The site on this DUF4248 domain-containing protein from Parabacteroides posed a problem of mixed chemistry. Its helices and loops placed many lysines and arginines beside nonpolar side chains and a few carboxylates, so a binder had to cover greasy surface without stranding the neighbouring charges. The binder was an antibody Fv. Every structure and binding outcome described here was computed rather than measured.

Target sequence: MENSFNQNRVWGWGELALQYFPNISQKSATMQLLKWVRVSDKLVDQLEASGWHPRKKFLTPRQKDYIVHHLGEP

Starting design: VH: QVQLVQSGAEVKKPGASVKVSCKASGYDSSKYDMHWVRQAPGQGLEWMGYIDSEDDKAKYAQNFQDRVTMTRDTSISTAYMELSRLRSDDTAVYYCARGGDDYDTYELDYWGQGTTVTVSS VL: DIVMSQSPSSLSASVGDRVTITCKSSQSDDDSNPGNFFIAWYQQKPGKSPKLLIYWIKTRDSGVPDRFSGSGSGTDFTLTISSLQPEDFATYYCQQGDGTFTFGQGTKLEIK

The predicted pose of the binder on its target:
């Protein structure tokens, strides 16, 4: 089937970032996603309360869902 | 267990060059940026530049661009900073510091012990 | 070029005090200055290398006590120490950057 951002699995931060920003390098996409997430204190609070911090290389399914729900599907 | 160990103190005359080394251990140094920061006596921190892990190319602060060369040898996990045409106001402690990898949040989370460079006539 | 203006340049405080240190970026937070999203704070004791305290404006580095907190947005950023301990007397630096870096000039925190 097509790519689904509802997949209930572990996601890499860079993996998710490239879905939002597919036409730039992974390092640049990672930075851009961090900038988008930083803008929402609510989103960051949810992520950190669930054990995330900005240097984590991967996301739990719940953390990925927080991001997608706040930012919309890529 | 991440460590950055720098070469020893240097005393130089004006017009000379200095090359400081920084050996990394406890992590895969090819995956992380390496930054150089200096601190003149009694002064604050001054960023000099870095080697980007993504393309392995150096990028320099504007006021050092014509005098500094940053390189690394990943086979021995060692980064180098060479500063040429030294002046007395280049007297400082020079630090290497580890930057980002897949996360580009730009913090410098591990620092070398510093290398004192004294430039005196 | 971006300037990070840190204040105060020095202050004296007693153990148990609440202390705030501020940094202001010379440019507003927009597309031309994305580095203001990536603010870090460092502690440096005499004769020692700097130590990372806070990054990404508000995130404490591993092992940093929760009495240290970061805040701010736009061009104005603050490091707060909620109850000073003897080991907190040091010089503090803010830093911004997204590949190229700028440090504030430092704040020396001395025991009263």
């Amino acid at each position: 089937m097509e790519n689904s951002f509802n997949q209930n699995r572990v996601w890499g931060w860079g993996e998710l970032a490239l879905q939002y920003f597919p036409n730039i390098s992974q390092k640049s996409a990672t930075m851009q996603l961090l900038k988008w997430v930083r803008v929402s204190d609510k989103l960051v609070d949810q992520l950190e309360a669930s054990g995330w911090h900005p240097r984590k290389k991967f996301l739990t399914p719940r953390q990925k869902d927080y991001i997608v729900h706040h930012l919309g599907e890529p | 267990q991440v460590q950055l160990v720098q070469s020893g103190a240097e005393v130089k005359k004006p017009g000379a060059s200095v090359k400081v080394s920084c050996k990394a251990s406890g992590y895969d140094s090819s995956k992380y940026d390496m930054h150089w920061v200096r601190q003149a006596p009694g002064q604050g921190l001054e960023w000099m530049g870095y080697i980007d892990s993504e393309d392995d190319k150096a990028k320099y602060a504007q006021n050092f661009q014509d005098r500094v060369t940053m390189t690394r040898d990943t086979s021995i996990s060692t980064a180098y900073m060479e500063l040429s045409r030294l002046r007395s106001d280049d007297t400082a402690v020079y630090y290497c510091a580890r930057g980002g990898d897949d996360y580009d949040t730009y913090e410098l989370d591990y620092w070398g012990q510093g290398t004192t460079v004294t430039v005196s006539s | 070029d971006i300037v990070m203006s840190q204040s105060p340049s020095s202050l004296s405080a007693s153990v148990g005090d609440r202390v705030t240190i501020t940094c202001k970026s010379s440019q507003s937070d927009d597309d031309s200055n994305p580095g203001n999203f990536f603010i870090a704070w460092y502690q440096q004791k005499p004769g020692k290398s700097p130590k990372l305290l806070i990054y990404w404006i508000k995130t404490r580095d591993s092992g940093v006590p929760d009495r240290f907190s970061g805040s701010g947005s736009g061009t104005d950023f603050t490091l707060t120490i909620s109850s000073l301990q003897p080991e907190d007397f040091a010089t503090y630096y803010c830093q911004q950057g997204d590949g190229t870096f700028t440090f504030g000039q430092g704040t020396k925190l001395e025991i009263k």

Heavy- and light-chain residues carry the prefixes H: and L:, and unprefixed residues belong to the target. Numbering runs sequentially along each chain and follows no antibody scheme. Each variant was made from, and compared with, the incumbent, the best design up to that point.

As a variant of the starting design, L:D61L was a weaker predicted binder. In CDR-L2, L:Asp61 had formed a salt bridge with target Arg55. Leucine is similar in shape but uncharged, so losing that pairing was a plausible cause, although the new complex could not be modelled with confidence. The aspartate stayed.

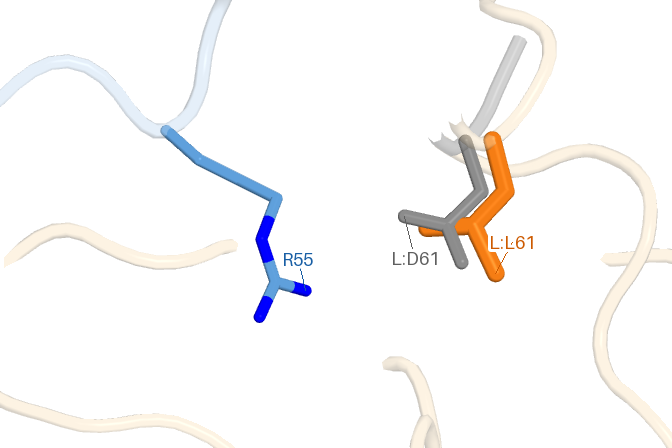
L:D61L is shown beside target Arg55, with the old side chain in gray, the new one in orange and the target in blue. Here and below, any dashes link polar atoms that lie close in one sampled model; the discussion ignores those that don't recur across predictions.

The predicted outcome of L:F37Y was no real change in binding. L:Phe37, in CDR-L1, lay against target Lys35, Arg38 and Val39, and tyrosine kept the contacts with Lys35 and Arg38. Elsewhere, H:Asp104 gained a salt bridge to Lys27, while H:Tyr103 lost its contact with Pro54 and its hydrogen bond to the Lys56 backbone. The added hydroxyl seemed to offer no net benefit, and the incumbent was retained.

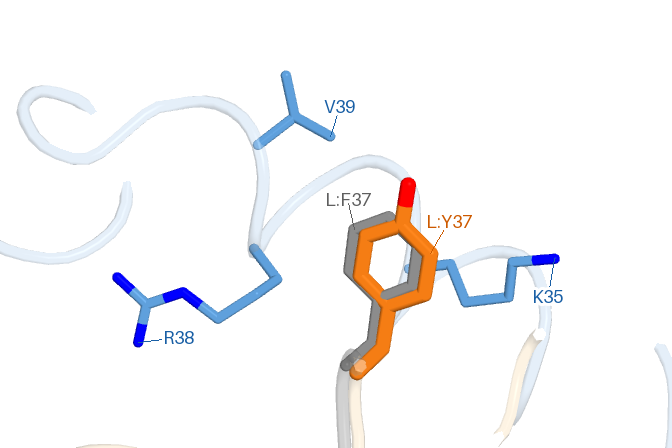
L:F37Y is shown with target Lys35, Arg38 and Val39.

In the L:K58R variant, predicted recognition of the target improved over the incumbent. L:Lys58, in CDR-L2, had paired with target Asp41. Arginine instead bridged to Asp45 and Glu48 and rested against Val44, though it too sat near the like charge of Arg38. Its broad guanidinium group can engage neighbouring carboxylates together, which probably outweighed the loss of a hydrogen bond from L:Tyr55 to Arg55 and a new approach of H:Arg98 to that same positive residue. This variant became the incumbent.

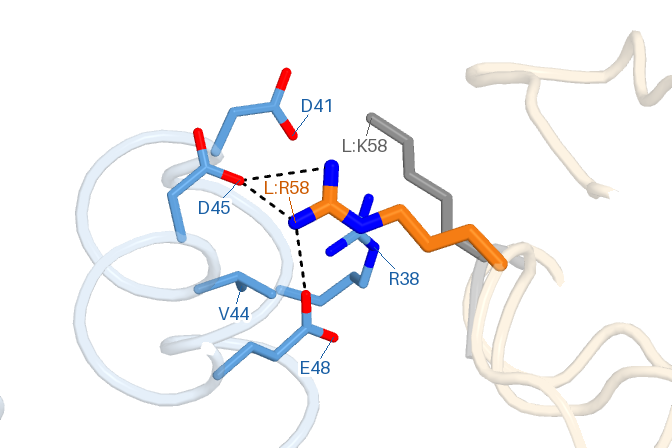
L:K58R is shown with target Arg38, Asp41, Val44, Asp45 and Glu48.

Against the incumbent, H:T105E + L:Y55Q was predicted to lose heavily on binding. H:Thr105, in CDR-H3, had only grazed target Leu34, Pro54 and Arg55, while the framework residue L:Tyr55 had lain against Pro54 and Arg55. No reliable arrangement emerged for the variant. Removing the aromatic ring or forcing a carboxylate beside nonpolar residues could each have been costly, but their effects could not be separated. Neither replacement was kept.

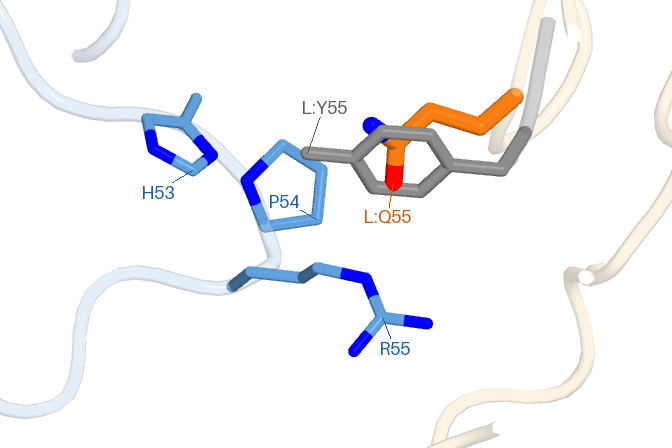
L:Y55Q is shown with target His53, Pro54 and Arg55.

Introduced into the incumbent, L:R58M produced a large loss in computed binding. Methionine is long enough to stand in for much of arginine, but it cannot make the salt bridges to target Asp45 and Glu48. The placement of this variant was uncertain, so the missing charge was an explanation drawn from the old contacts alone. L:Arg58 remained.

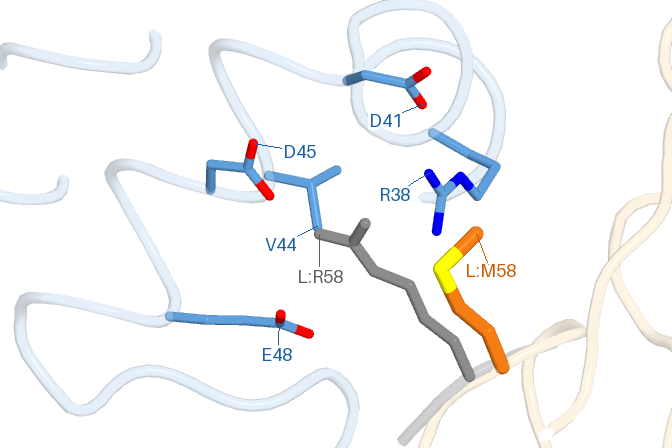
L:R58M is shown with target Arg38, Asp41, Val44, Asp45 and Glu48.

As a variant of the incumbent, L:W56L was a far weaker binder in the prediction. L:Trp56, in CDR-L2, had covered a largely nonpolar patch formed by target Leu34, Val37, Arg38, Val44, Trp52 and Pro54. The leucine complex was too uncertain to inspect, but a smaller, branched side chain presumably could not span the surface that the indole did. Tryptophan was retained.

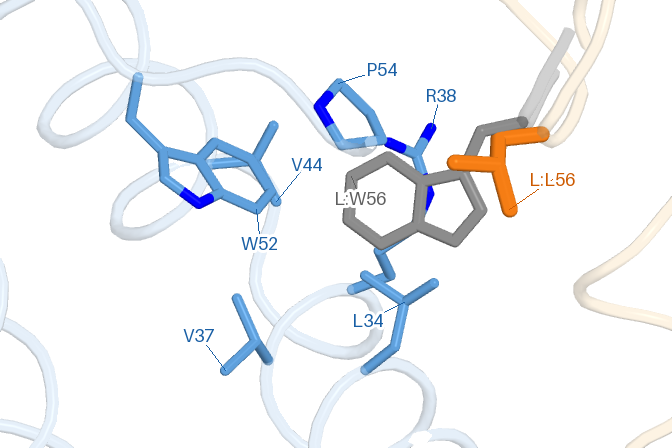
L:W56L is shown with target Leu34, Val37, Arg38, Val44, Trp52 and Pro54.

The outcome of L:S32T was essentially unchanged predicted binding. Neither serine nor threonine at this CDR-L1 position made lasting contact with the target, so the extra methyl group apparently had nothing to act on. The replacement was not carried forward.

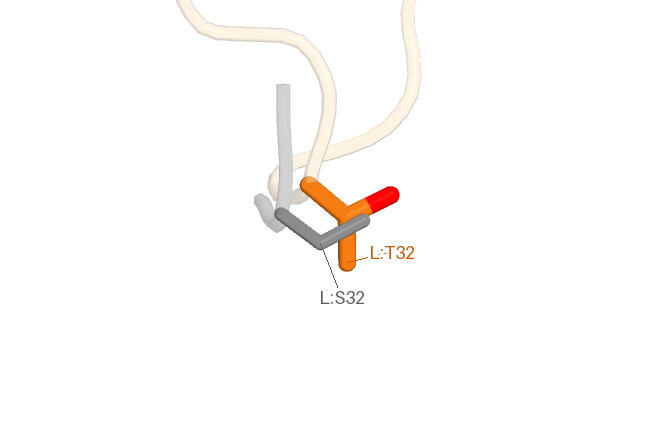
L:S32T is shown, with no target residue near enough to be drawn.

In the L:W56N variant, modelled recognition was far poorer than in the incumbent. Small, polar asparagine replaced the ring system that had reached from target Leu34 to Trp52 and Pro54, and no trustworthy binding geometry was found. Together with the leucine result, this suggested that the patch called for a large, flat side chain. L:Trp56 again stayed.

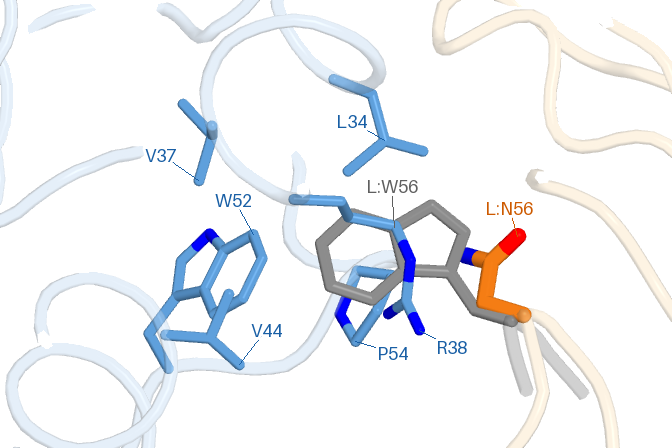
L:W56N is shown with target Leu34, Val37, Arg38, Val44, Trp52 and Pro54.

Against the incumbent, H:Y103F + H:D109V lost on predicted binding. In CDR-H3, H:Tyr103 had touched target Trp13, Thr30, Pro54, Arg55 and Lys57 and hydrogen-bonded to the Pro54 backbone, whereas phenylalanine held no stable contact. In the same loop, H:Asp109 had formed a salt bridge with Arg55, which valine merely brushed. The bridge from H:Asp101 to Lys57 also disappeared, as did the unfavorable proximity of H:Arg98 to Arg55. Lost polar contacts may have driven the result, but neither replacement could be singled out, and both were dropped.

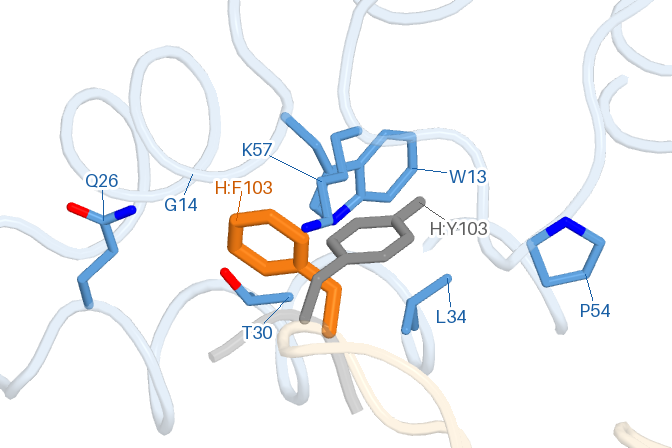
H:Y103F is shown with target residues including Trp13, Thr30, Pro54 and Lys57.

Introduced into the incumbent, H:E54N + L:T59M produced a loss in expected binding. H:Glu54, in CDR-H2, had rested against target Lys27, and L:Thr59, in CDR-L2, against Pro54. One replacement removed a negative charge near a lysine and the other added bulk beside the proline. With no dependable model of the new interface, the cause remained open. The incumbent stood.

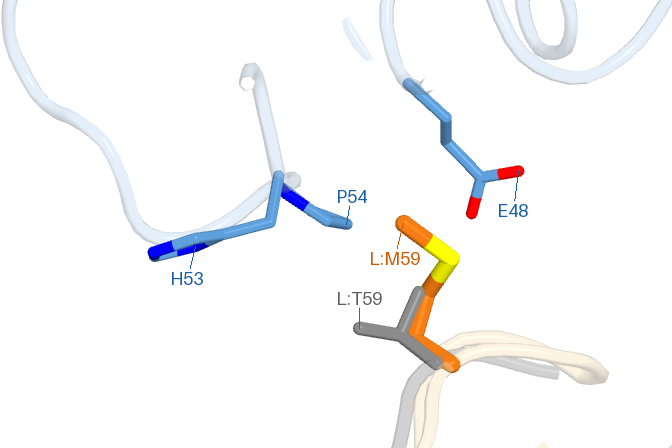
L:T59M is shown with target Glu48, His53 and Pro54.

As a variant of the incumbent, H:Y103T + L:F37V was a stronger predicted binder. H:Thr103 exchanged the broad contacts of tyrosine for a hydrogen bond to target Lys57. L:Val37 still met Lys35 and Arg38, while the contact with target Val39 passed to L:Pro34. New hydrogen bonds joined H:Glu54 to Ser25 and the L:Trp56 backbone to Arg38, and H:Arg98 no longer sat close to Arg55. The smaller side chains may have let the loops settle more favorably, though neither was tested alone. Both entered the new incumbent.

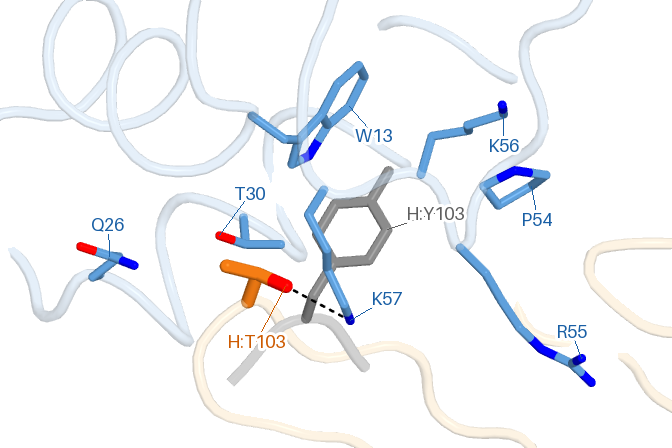
H:Y103T is shown with target residues including Trp13, Thr30, Pro54, Arg55 and Lys57.

The computed outcome of L:R58L was a large loss of binding. Leucine still lay against target Arg38 and removed the repulsion there, but the salt bridges to Asp45 and Glu48 were gone, along with the hydrogen bond from the L:Trp56 backbone to Arg38. As with methionine, the inference was that pairing with the acidic patch mattered much more than avoiding the nearby positive charge. Arginine was kept.

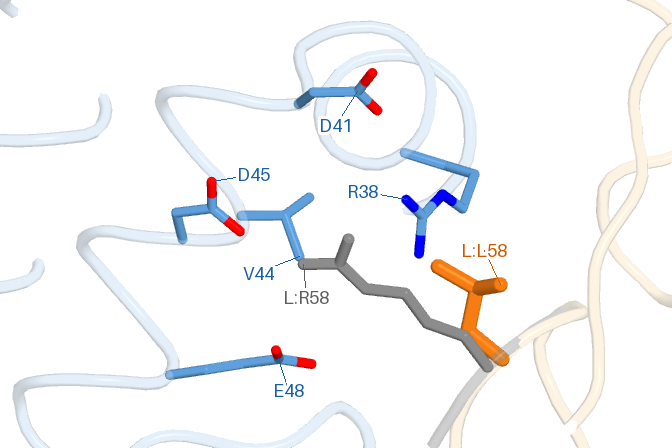
L:R58L is shown with target Arg38, Asp41, Val44, Asp45 and Glu48.

In the H:E107D + L:V37W variant, predicted recognition was poorer than in the incumbent. In CDR-H3, the shorter H:Asp107 kept the salt bridge to target Arg55 but no longer lay along its side chain. L:Trp37 reached Val39 as well as Lys35 and Arg38, yet L:Pro34 lost contact with Val39, L:Phe38 with Met31, and L:Trp56 with target Val37. H:Asp102 gained a salt bridge to Lys57. Looser packing, from either replacement or both, probably outweighed the gains, and the pair was set aside.

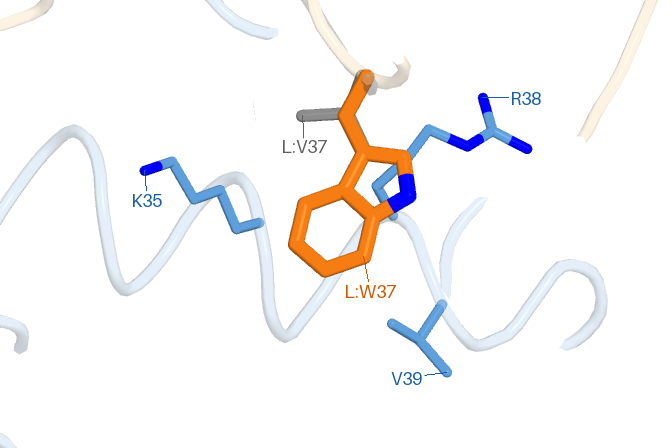
L:V37W is shown with target Lys35, Arg38 and Val39.

Against the incumbent, H:Y106G won on predicted binding. H:Tyr106, in CDR-H3, had touched target Met31 in the starting design but had no persistent contact in the incumbent, and glycine had none either. Elsewhere, H:Asp102 gained the salt bridge to Lys57, and the L:Trp56 backbone lost its hydrogen bond to Arg38. Direct contacts did not explain the gain, though the small size and flexibility of glycine may have eased the fit of the loop. This variant became the incumbent.

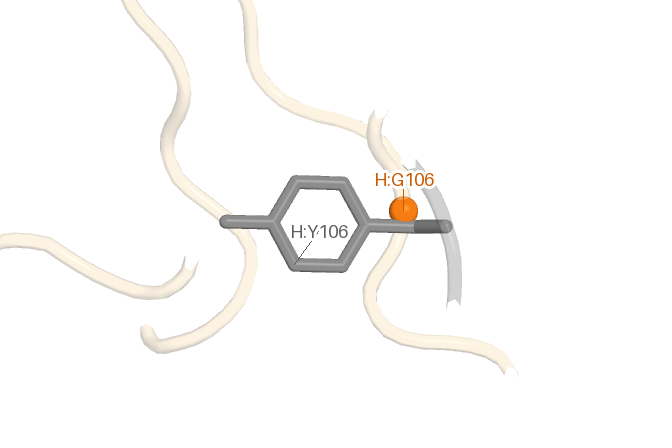
H:Y106G is shown, with no target residue near enough to be drawn.

Introduced into the incumbent, H:D102H produced a loss in modelled binding. Histidine preserved the backbone hydrogen bond from this CDR-H3 position to target Thr30, but lost the aspartate's hydrogen bond to Gln26 and salt bridge to Lys57. H:Thr103 also let go of Lys57, and H:Thr105 of Pro54, suggesting that the carboxylate had helped hold this stretch of loop against the target. The aspartate stayed.

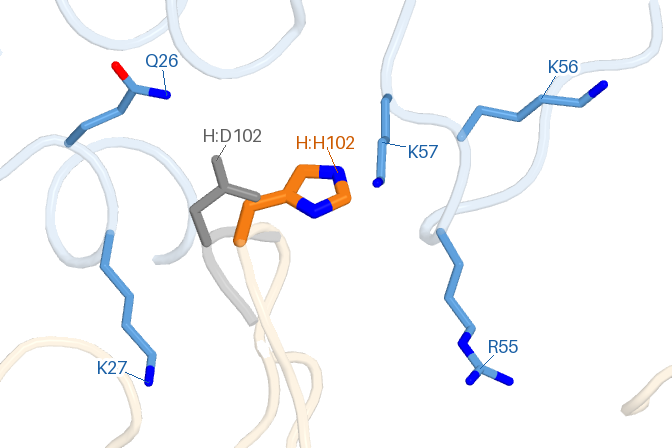
H:D102H is shown with target Gln26, Lys27, Arg55, Lys56 and Lys57.

The best design overall carried H:Y103T + H:Y106G + L:F37V + L:K58R. It was predicted to bind far better than the starting design, and its interface was modelled with confidence.

Final design: VH: QVQLVQSGAEVKKPGASVKVSCKASGYDSSKYDMHWVRQAPGQGLEWMGYIDSEDDKAKYAQNFQDRVTMTRDTSISTAYMELSRLRSDDTAVYYCARGGDDTDTGELDYWGQGTTVTVSS VL: DIVMSQSPSSLSASVGDRVTITCKSSQSDDDSNPGNVFIAWYQQKPGKSPKLLIYWIRTRDSGVPDRFSGSGSGTDFTLTISSLQPEDFATYYCQQGDGTFTFGQGTKLEIK

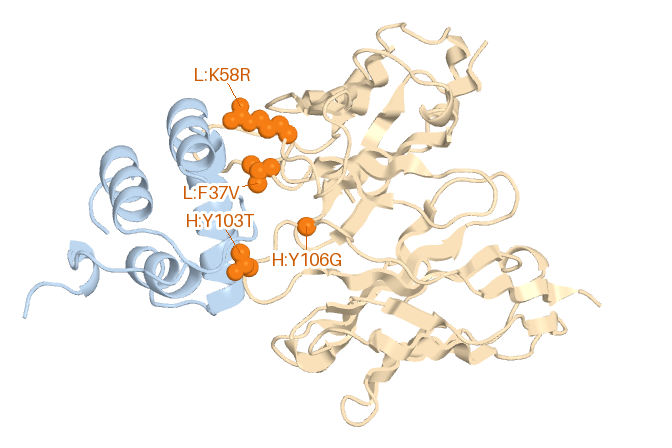
The whole final complex is shown with the target in pale blue, the binder in pale orange and the side chains that differ from the start as orange spheres.

For this target, the predictions most clearly favored a pair of anchors in CDR-L2. One was the broad aromatic face of L:Trp56 on the patch around target Leu34, Trp52 and Pro54. The other was the positive charge of L:Arg58 beside Asp45 and Glu48, where arginine outperformed lysine. Around these, they favored carboxylates facing the basic residues, with single replacements supporting L:Asp61 at Arg55 and H:Asp102 at Lys57. H:Asp33 and H:Asp52 paired with Lys27 but were never varied, and the evidence for L:Tyr55 and H:Glu107 beside Arg55 came only from paired replacements.

Smaller side chains were favored elsewhere: H:Gly106 on its own, and H:Thr103 and L:Val37 in combination. The predictions argued against shrinking L:Trp56, putting a neutral hydrophobic residue in place of L:Arg58, or stripping away the acids that met target Arg55 and Lys57.